# Fitting a minibinder to a Spirosoma protease inhibitor

The site on this protease inhibitor I42 family protein from Spirosoma poses a mixed chemical problem. Exposed hydrophobic side chains lie among arginines and glycine-rich loops, so a binder must cover greasy surface while accommodating charges and backbone polar groups.

Target sequence: MKTIQVTDSVSQETIAVAEGDQIELRLEENPTTGYRWEITQINNEQLTIVNNAYTLYESAGIGGGGIRTVHIHVLRVGTGQLVLENRQSWSNDVYKSFTLSYQPE

Starting design, an 89-residue minibinder: ERYKYRVKFSTDDLEEVVEKVLNFLKELAEEYDIKKIFIKVDDDGEIPAYVLTEDGDELQFDVVKSGGKYYAFFSFTNEKFLDIIKKYQ

Predicted starting complex, target first:
Amino acid sequence: MKTIQVTDSVSQETIAVAEGDQIELRLEENPTTGYRWEITQINNEQLTIVNNAYTLYESAGIGGGGIRTVHIHVLRVGTGQLVLENRQSWSNDVYKSFTLSYQPE
Amino acid sequence: ERYKYRVKFSTDDLEEVVEKVLNFLKELAEEYDIKKIFIKVDDDGEIPAYVLTEDGDELQFDVVKSGGKYYAFFSFTNEKFLDIIKKYQ
């Protein structure tokens, strides 16, 4: 069992996963913009979300800023994609998308 | 072009935060003619909200939980909203 760390500022390479692995996504988010990261595609037979939390940067003031951390467990090994969109809740406008591709070890 | 303000709630109880947010929206609706209100309480306890007045002014906020405390981050097009926002700290 291992923990795979993924950020939105780095590689879009396919990650290799095994049953019981954990994935930690760290995505930048600013609540003053109205855009939040939302999961828009997930295979719930392969992956489950075990925690989704937001942490303000220590230096954040009224301008905000912080990290959304999503903890994921690999339930069943297989090839697939997890997709998140940075969306404005009241308009469904999408600022950008993040795709995590995964495959068996 | 947009004004910003942050509220740190003194309570760590989501129900009390939601009550304060709803009272804030009620006061806005009593003071201004409202064209649209959006509010959603997500499963993770975050509360995105948006208000559009009939004369075209916008006020939006997102309530987030960080370090066991709740914060509301406001963004709005007219400084007139600041007095009401400051009441709900």
């Amino acid at each position: 069992m291992k923990t795979i760390q993924v950020t939105d500022s780095v590689s879009q390479e396919t990650i290799a996963v095994a049953e019981g692995d954990q994935i930690e996504l760290r995505l930048e988010e600013n609540p003053t913009t109205g855009y939040r990261w939302e999961i828009t595609q997930i295979n719930n037979e392969q992956l489950t979300i075990v925690n989704n939390a937001y942490t303000l940067y220590e230096s954040a003031g009224i301008g905000g800023g912080g990290i959304r951390t999503v903890h994921i467990h690999v339930l069943r090994v297989g090839t697939g994609q997890l997709v998140l969109e940075n969306r404005q809740s009241w308009s469904n406008d999408v600022y950008k998308s993040f795709t995590l591709s995964y495959q068996p070890e | 072009e947009r004004y910003k303000y942050r509220v740190k709630f003194s309570t760590d109880d989501l129900e009390e935060v939601v009550e304060k947010v709803l009272n804030f929206l009620k006061e806005l609706a009593e003071e201004y003619d409202i064209k649209k209100i959006f509010i959603k309480v997500d499963d993770d306890g975050e509360i995105p909200a948006y208000v559009l007045t009939e004369d075209g002014d916008e006020l939006q906020f997102d309530v987030v939980k960080s370090g066991g405390k709740y914060y509301a981050f406001f963004s709005f097009t007219n400084e007139k909203f600041l007095d009401i926002i400051k009441k709900y700290q």

All structures and changes in binding described here were computed, not measured. Each variant was compared with the baseline, the best design up to that point. Its substitutions were made together, so none can take sole credit or blame. Residues belong to the binder unless marked as the target's.

## V7I, I34V, D44N and Y50F

Loop residue D44 formed salt bridges with target R36 and R68, Y50 lay against target W90, and V7 and I34 made no lasting contact. The bottom line was improved predicted binding, and this variant became the baseline. N44 settled against target N52, F50 stayed on W90, and D62 gained a salt bridge to target R36. Removing one acid may have relieved crowding among the binder's negative charges.

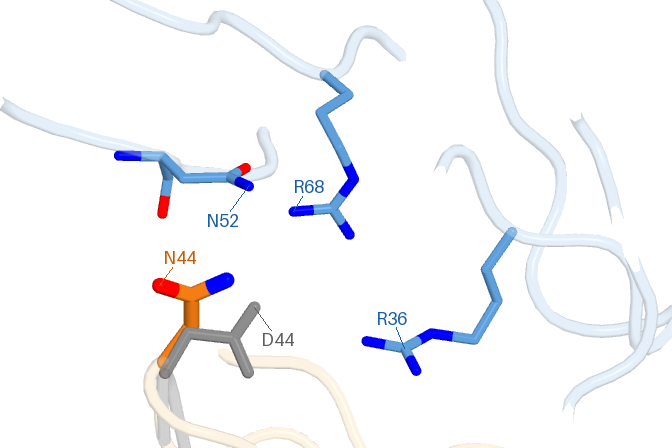
D44N near target R36, N52 and R68, with the old side chain gray, the new one orange and target residues blue. In every panel, a dashed line is a polar contact in that particular model; the description keeps to bonds found in a majority of the models.

## K36R, F38R, P48Q and F50L

F38 touched target S89 and W90, P48 touched target R36 and S89, and F50 touched W90; K36 had no steady partner. Predicted affinity turned out lower. Q48 hydrogen-bonded to S89, but R38 kept only W90, and D42 lost its salt bridge to target R36. Removing aromatic rings probably left the tryptophan less well covered.

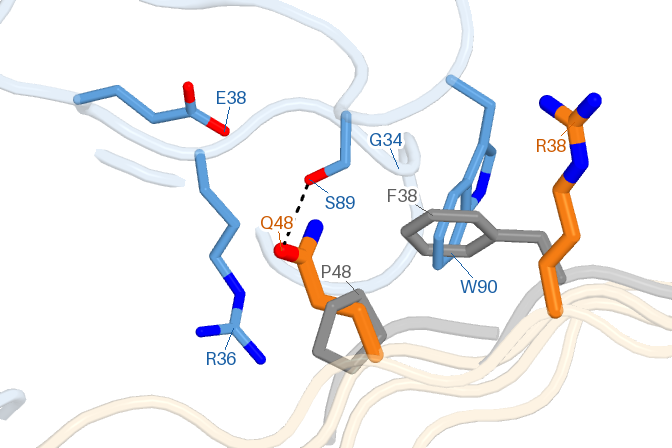
P48Q and F38R beside target R36, S89 and W90.

## V18K, Q60I and D62S

On strand 4, Q60 hydrogen-bonded to the backbone of target T32 and T33 and touched target W90, while D62 met target P31 and R36. Helix residue V18 made no contact. The variant's modelled affinity was seemingly higher, making it the baseline. I60 offered W90 a nonpolar surface, and S62 hydrogen-bonded to the P31 backbone. Closer packing with less buried charge may have outweighed the lost polar contacts.

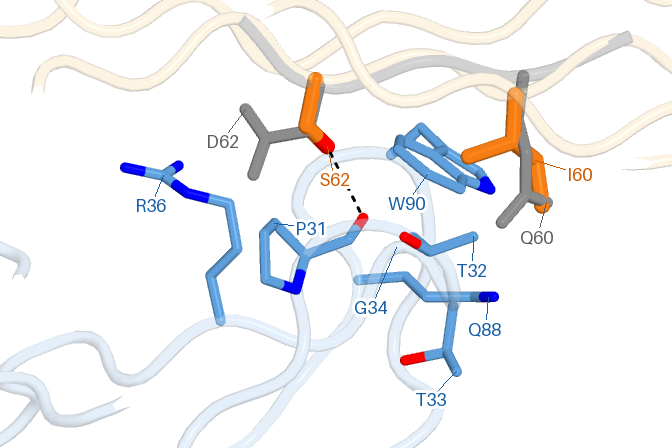
Q60I and D62S among target P31, T32, T33 and W90.

## F38W, E46L and S62D

F38 rested on target S89 and W90, E46 paired with target R36 and R68, and S62 bonded to the target P31 backbone. Predicted binding strength seemed far lower than the baseline's. W38 kept its partners, but L46 could only lean on R36, and D62 lacked the backbone bond. Leaving the arginines without E46 was plausibly costly.

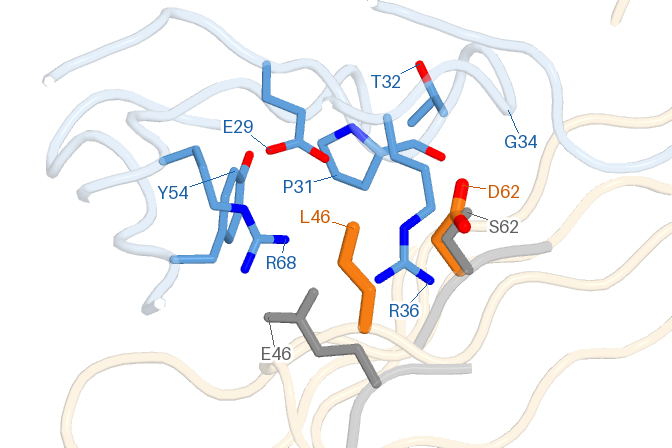
E46L and S62D with target P31, R36 and R68.

## R6L, N44Q and I60F

R6 touched target I62, N44 target N52, and I60 target W90. The computed effect on binding was a reduction. Each kept its partner, and F60 also reached target T32, T33 and G34, but V64 left target P31. The larger ring may have displaced neighbouring packing.

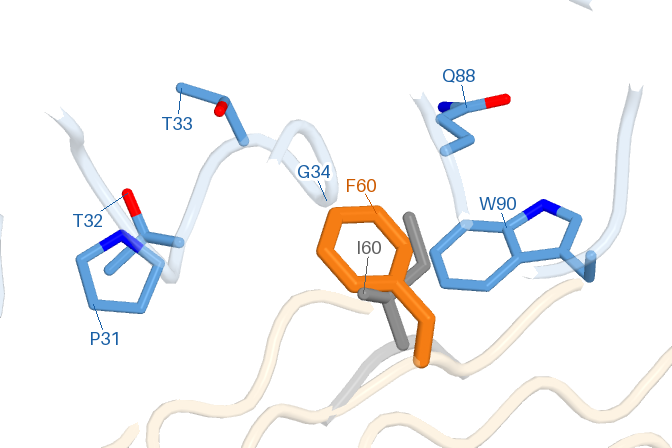
I60F beside target T32, T33, G34 and W90.

## Y5I, D42E, V64A and F73I

V64 covered target P31 and Y54, and F73 spanned target T32, L56 and G64. D42 paired with target R36, while Y5 grazed target I62. The prediction came down to poorer binding. E42 kept the salt bridge, but A64 only brushed Y54 and I73 retained just L56. The smaller side chains probably underfilled this patch.

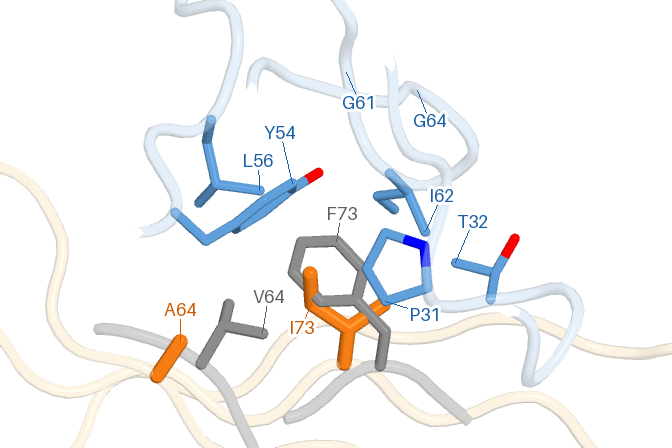
F73I and V64A facing target P31, T32, Y54 and L56.

## F38L, P48A and F50E

F38, P48 and F50 together lined target R36, S89 and W90. Modelled affinity turned out far lower. The replacements all touched W90, E50 with a hydrogen bond, but none reached S89, and I60 lost W90. The hydrogen bond apparently could not compensate for dismantling the nonpolar cluster.

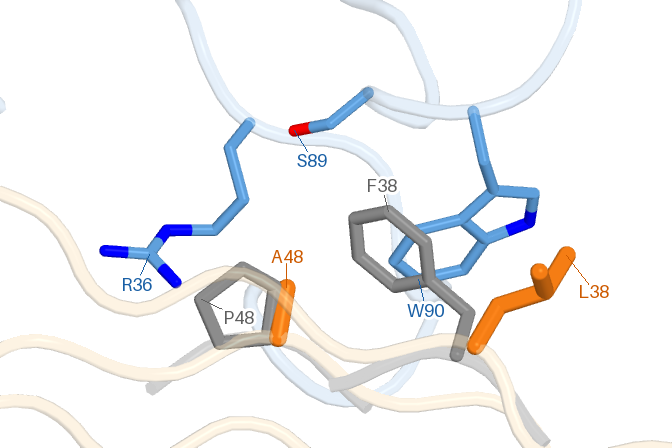
P48A and F38L near target R36, S89 and W90.

## F38H, E46Y, S66N and F73K

F38 met target S89 and W90, E46 paired with target R36 and R68, S66 bonded to the target L56 backbone, and F73 covered target T32, L56 and G64. Compared with the baseline, expected affinity was far lower. No reliable bound arrangement emerged, so the new contacts are unknown; disturbing several patches at once may have been too much.

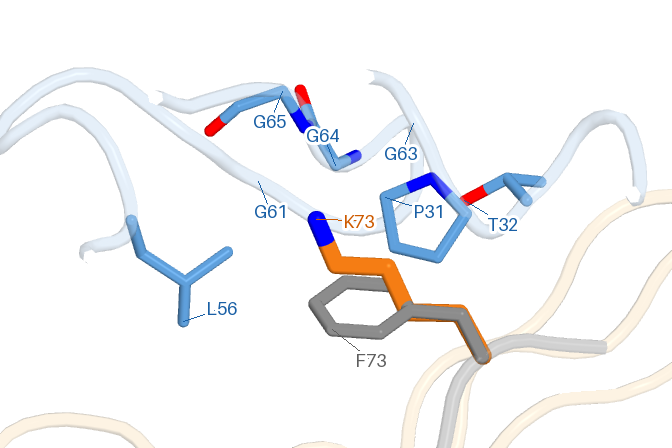
F73K near target P31, T32 and L56, with the variant laid onto the earlier design's pose.

## K4L, P48Y, S62W and K65M

K4 touched target T32, P48 target R36 and S89, and S62 target P31; K65 skimmed target Y54. Predicted binding strength seemed about level with the baseline's, which was retained. L4 moved to target I62, Y48 reached target W90, and W62 added Y54. This new packing may have offset losing the S62 hydrogen bond and V64's contact with P31.

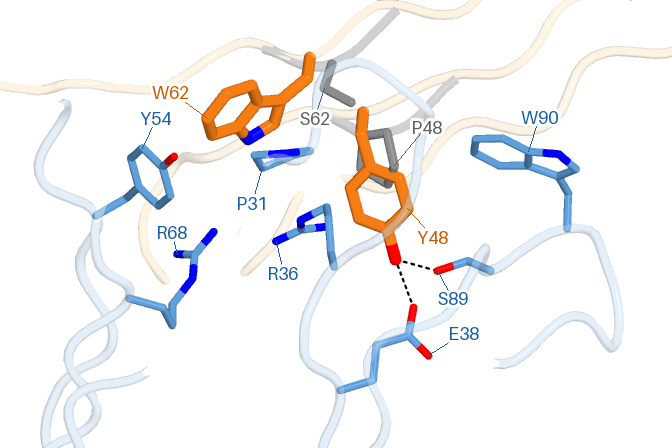
P48Y and S62W with target P31, R36, Y54 and W90.

## K36I, E46W, F50W and V64I

E46 bridged target R36 and R68, F50 lay on target W90, which K36 grazed, and V64 covered target P31 and Y54. The modelled effect was a large reduction in binding. W50 and I64 kept their partners, while W46 spread over target P31, G34 and R36. Added surface seemed a poor replacement for charge pairing.

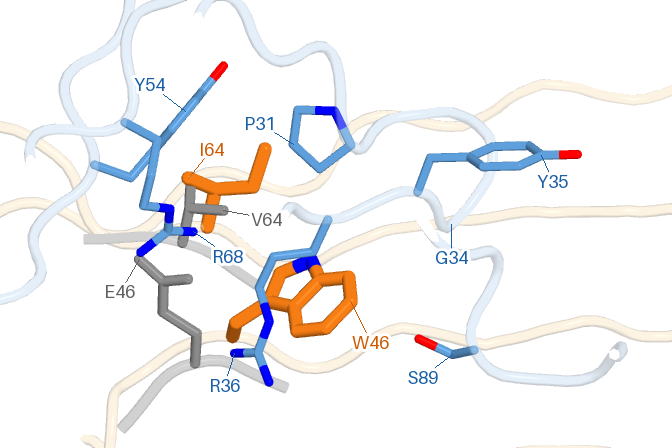
E46W and V64I among target P31, R36, Y54 and R68.

## K4N, F38I, I60R and S75N

K4 and S75 touched target T32, while F38 and I60 flanked target W90. The bottom line was much poorer predicted binding. Those contacts persisted, but I38 missed target S89, which F38 had reached, and S62 left target P31. Losing the ring and adding charge beside W90 may both have hurt.

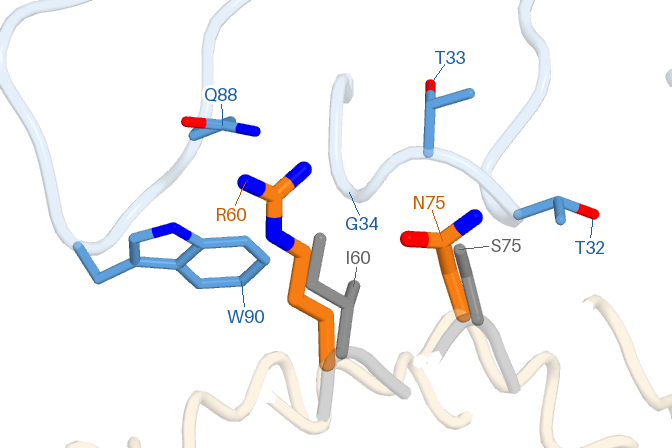
I60R and S75N beside target T32, T33 and W90.

## K8V, E19K, N44D and F50Y

N44 rested against target N52 and F50 against target W90; K8 and E19 had no steady partners. Computed affinity turned out lower. Y50 stayed on W90, but D44 only brushed N52 and did not recover its original salt bridges. Restoring these starting residues may have undone the earlier gain.

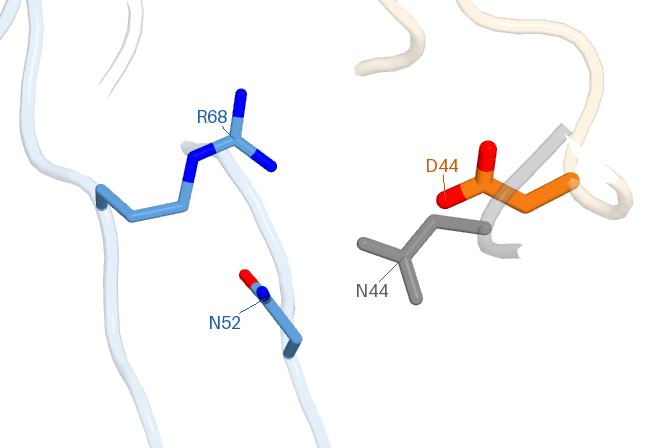
N44D near target N52 and R68.

## Y3F, E31K, D42E and F61I

Of Y3, E31, D42 and F61, only D42 engaged the target, pairing with its R36. Modelled affinity was seemingly higher, and this variant became the baseline. E42 kept the salt bridge. Elsewhere, K8 reached target G61, K36 bonded to the target W90 backbone, and S66 touched target T55. The benefit may have been indirect, since D42E had also appeared in a losing variant.

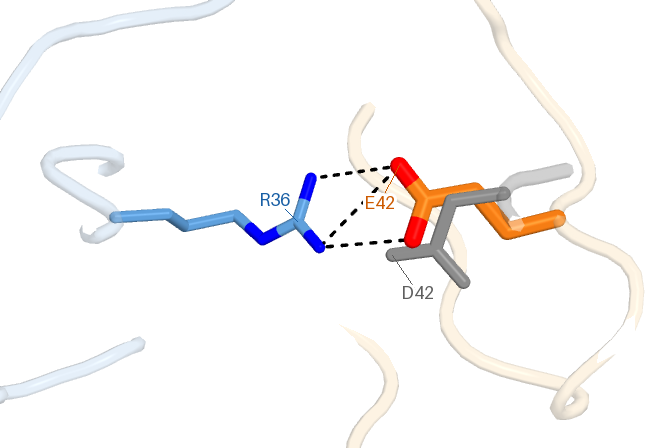
D42E beside target R36.

## R6Q, F38Y, I60R and K65E

R6 touched target I62, F38 target S89 and W90, and I60 target T33 and W90; K65 grazed target Y54. Predicted binding seemed weaker than the baseline's. All kept their partners, and R60 bonded to the T33 backbone, but F73 lost target I62. Extra polarity around W90 was a possible cost.

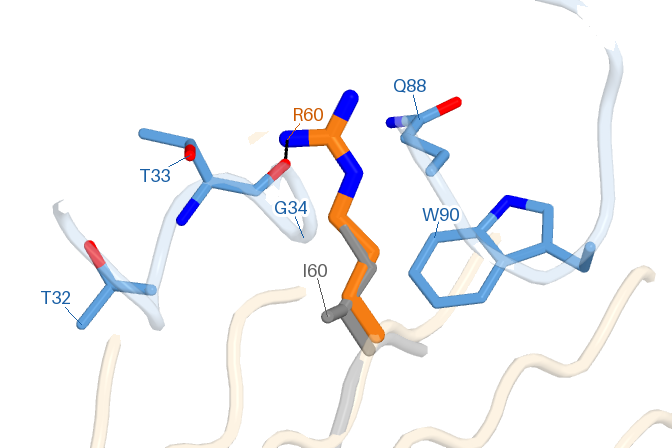
I60R with target T33 and W90.

## R6E, I7A, E42I and E46R

E42 and E46 paired with target R36, E46 also with target R68. R6 touched target I62, and I7 made no contact. The predicted effect on binding was a large reduction, and the complex could not be modelled with confidence. Removing these acids and putting an arginine opposite arginines probably turned attraction into repulsion.

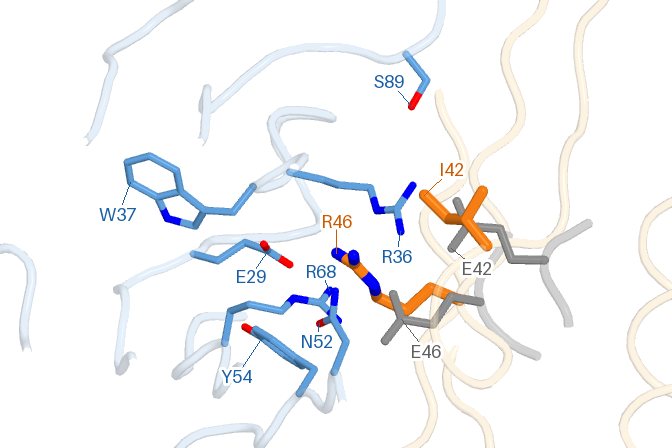
E46R and E42I near target R36 and R68, with the variant laid onto the earlier design's pose.

## S10T, K18V and F50K

F50 lay against target W90, while S10 and K18 made no lasting contact. Predicted binding was essentially unaffected, and the baseline stood. K50 still touched W90, perhaps through its long hydrocarbon stem, suggesting that position 50 did not strictly need a ring.

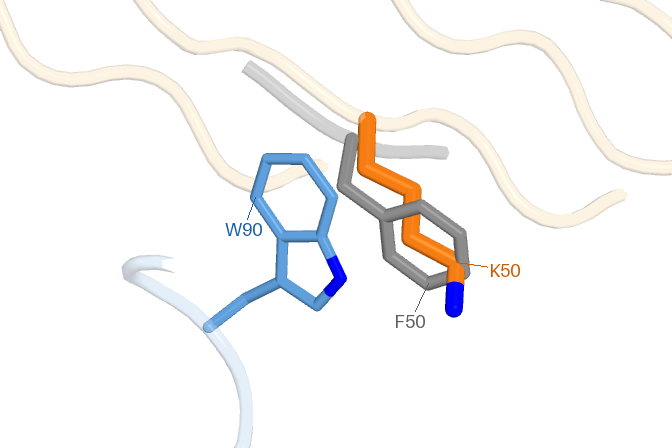
F50K against target W90.

## I7L, K8V, D43E and L52E

K8 touched target G61 and I62; I7, D43 and L52 had no steady partners. Computed affinity turned out about unchanged, so the baseline stayed. V8 lost the loop, while Y5 picked up target T32 and G63. The K8 contacts thus looked replaceable.

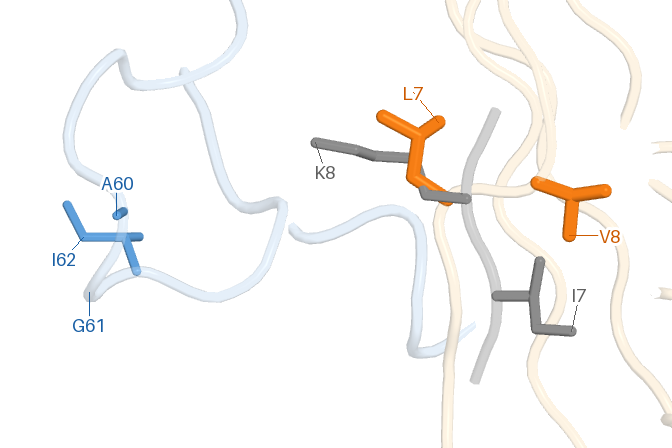
K8V and I7L near target A60, G61 and I62.

## K8P, I60L and F73Q

K8 met target G61 and I62, I60 met target T33 and W90, and F73 spanned target P31, T32, L56, I62 and G64. Expected affinity was far below the baseline's. P8 made no contact, L60 kept only W90, and Q73 only T32. Losing the broad ring was a likely cause, and proline may also have distorted strand 1.

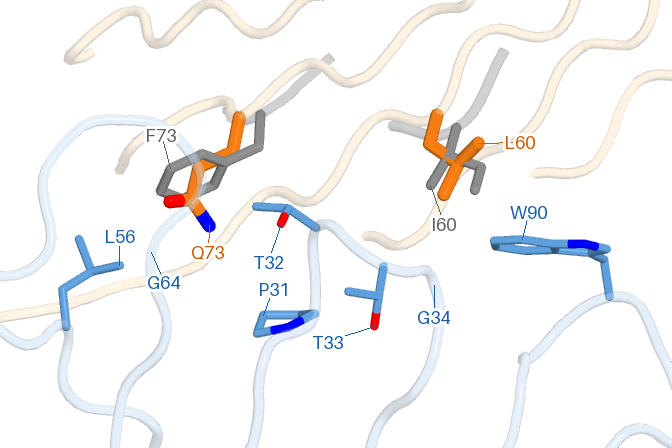
F73Q and I60L among target P31, T32, L56 and W90.

## R6K, K8E, F38L and S75T

R6 and K8 touched target I62, F38 covered target S89 and W90, and S75 bonded to the target T32 backbone. Modelled binding strength seemed lower than the baseline's. K6 gained a backbone bond to target A60 and T75 kept its own, but E8 disengaged, and both L38 and P48 lost S89. Leucine may have been too small to hold that corner.

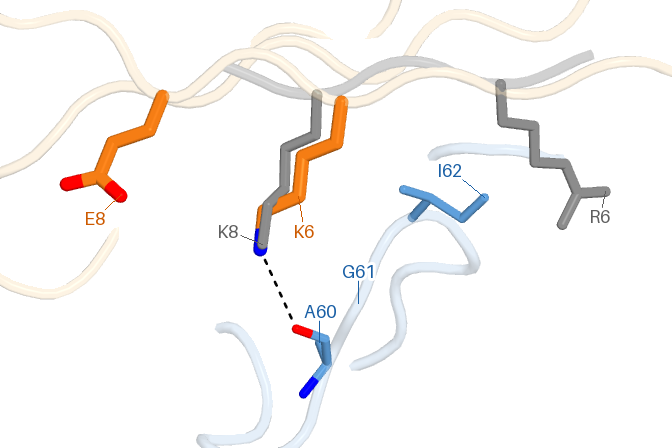
R6K and K8E near target A60, G61 and I62, with the old binder laid onto the new pose.

## The resulting design

The best design came from the Y3F, E31K, D42E and F61I variant, which also carried V7I, V18K, I34V, D44N, Y50F, Q60I and D62S. It was predicted to bind far better than the start, with a confidently modelled interface.

Final sequence: ERFKYRIKFSTDDLEEVKEKVLNFLKELAEKYDVKKIFIKVEDNGEIPAFVLTEDGDELIISVVKSGGKYYAFFSFTNEKFLDIIKKYQ

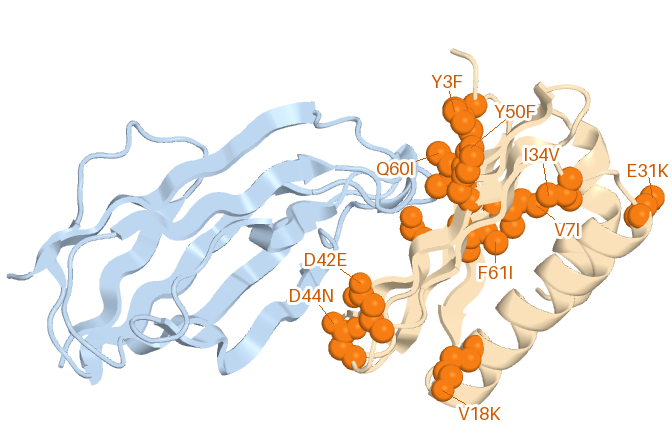
The final complex, with the target pale blue, the binder pale orange and side chains differing from the start as orange spheres.

## What this target wants

The predictions favored acids at binder positions 42 and 46, facing target R36 and, for E46, R68, with neutral asparagine at 44. Around target S89 and W90 they favored F38, P48, F50 and I60, although variants with tyrosine at 48 or lysine at 50 held level. Across target P31, Y54 and L56 they favored the packing of V64, Y71 and F73, with S62, S66 and S75 hydrogen-bonding to the target backbone.

Every variant that replaced F38, E46, I60 or F73 in the baseline was predicted to bind worse, though always alongside other substitutions. The predictions most consistently argued against removing the charge at 46, shrinking or polarizing the phenylalanines at 38 and 73, and placing arginine at 60.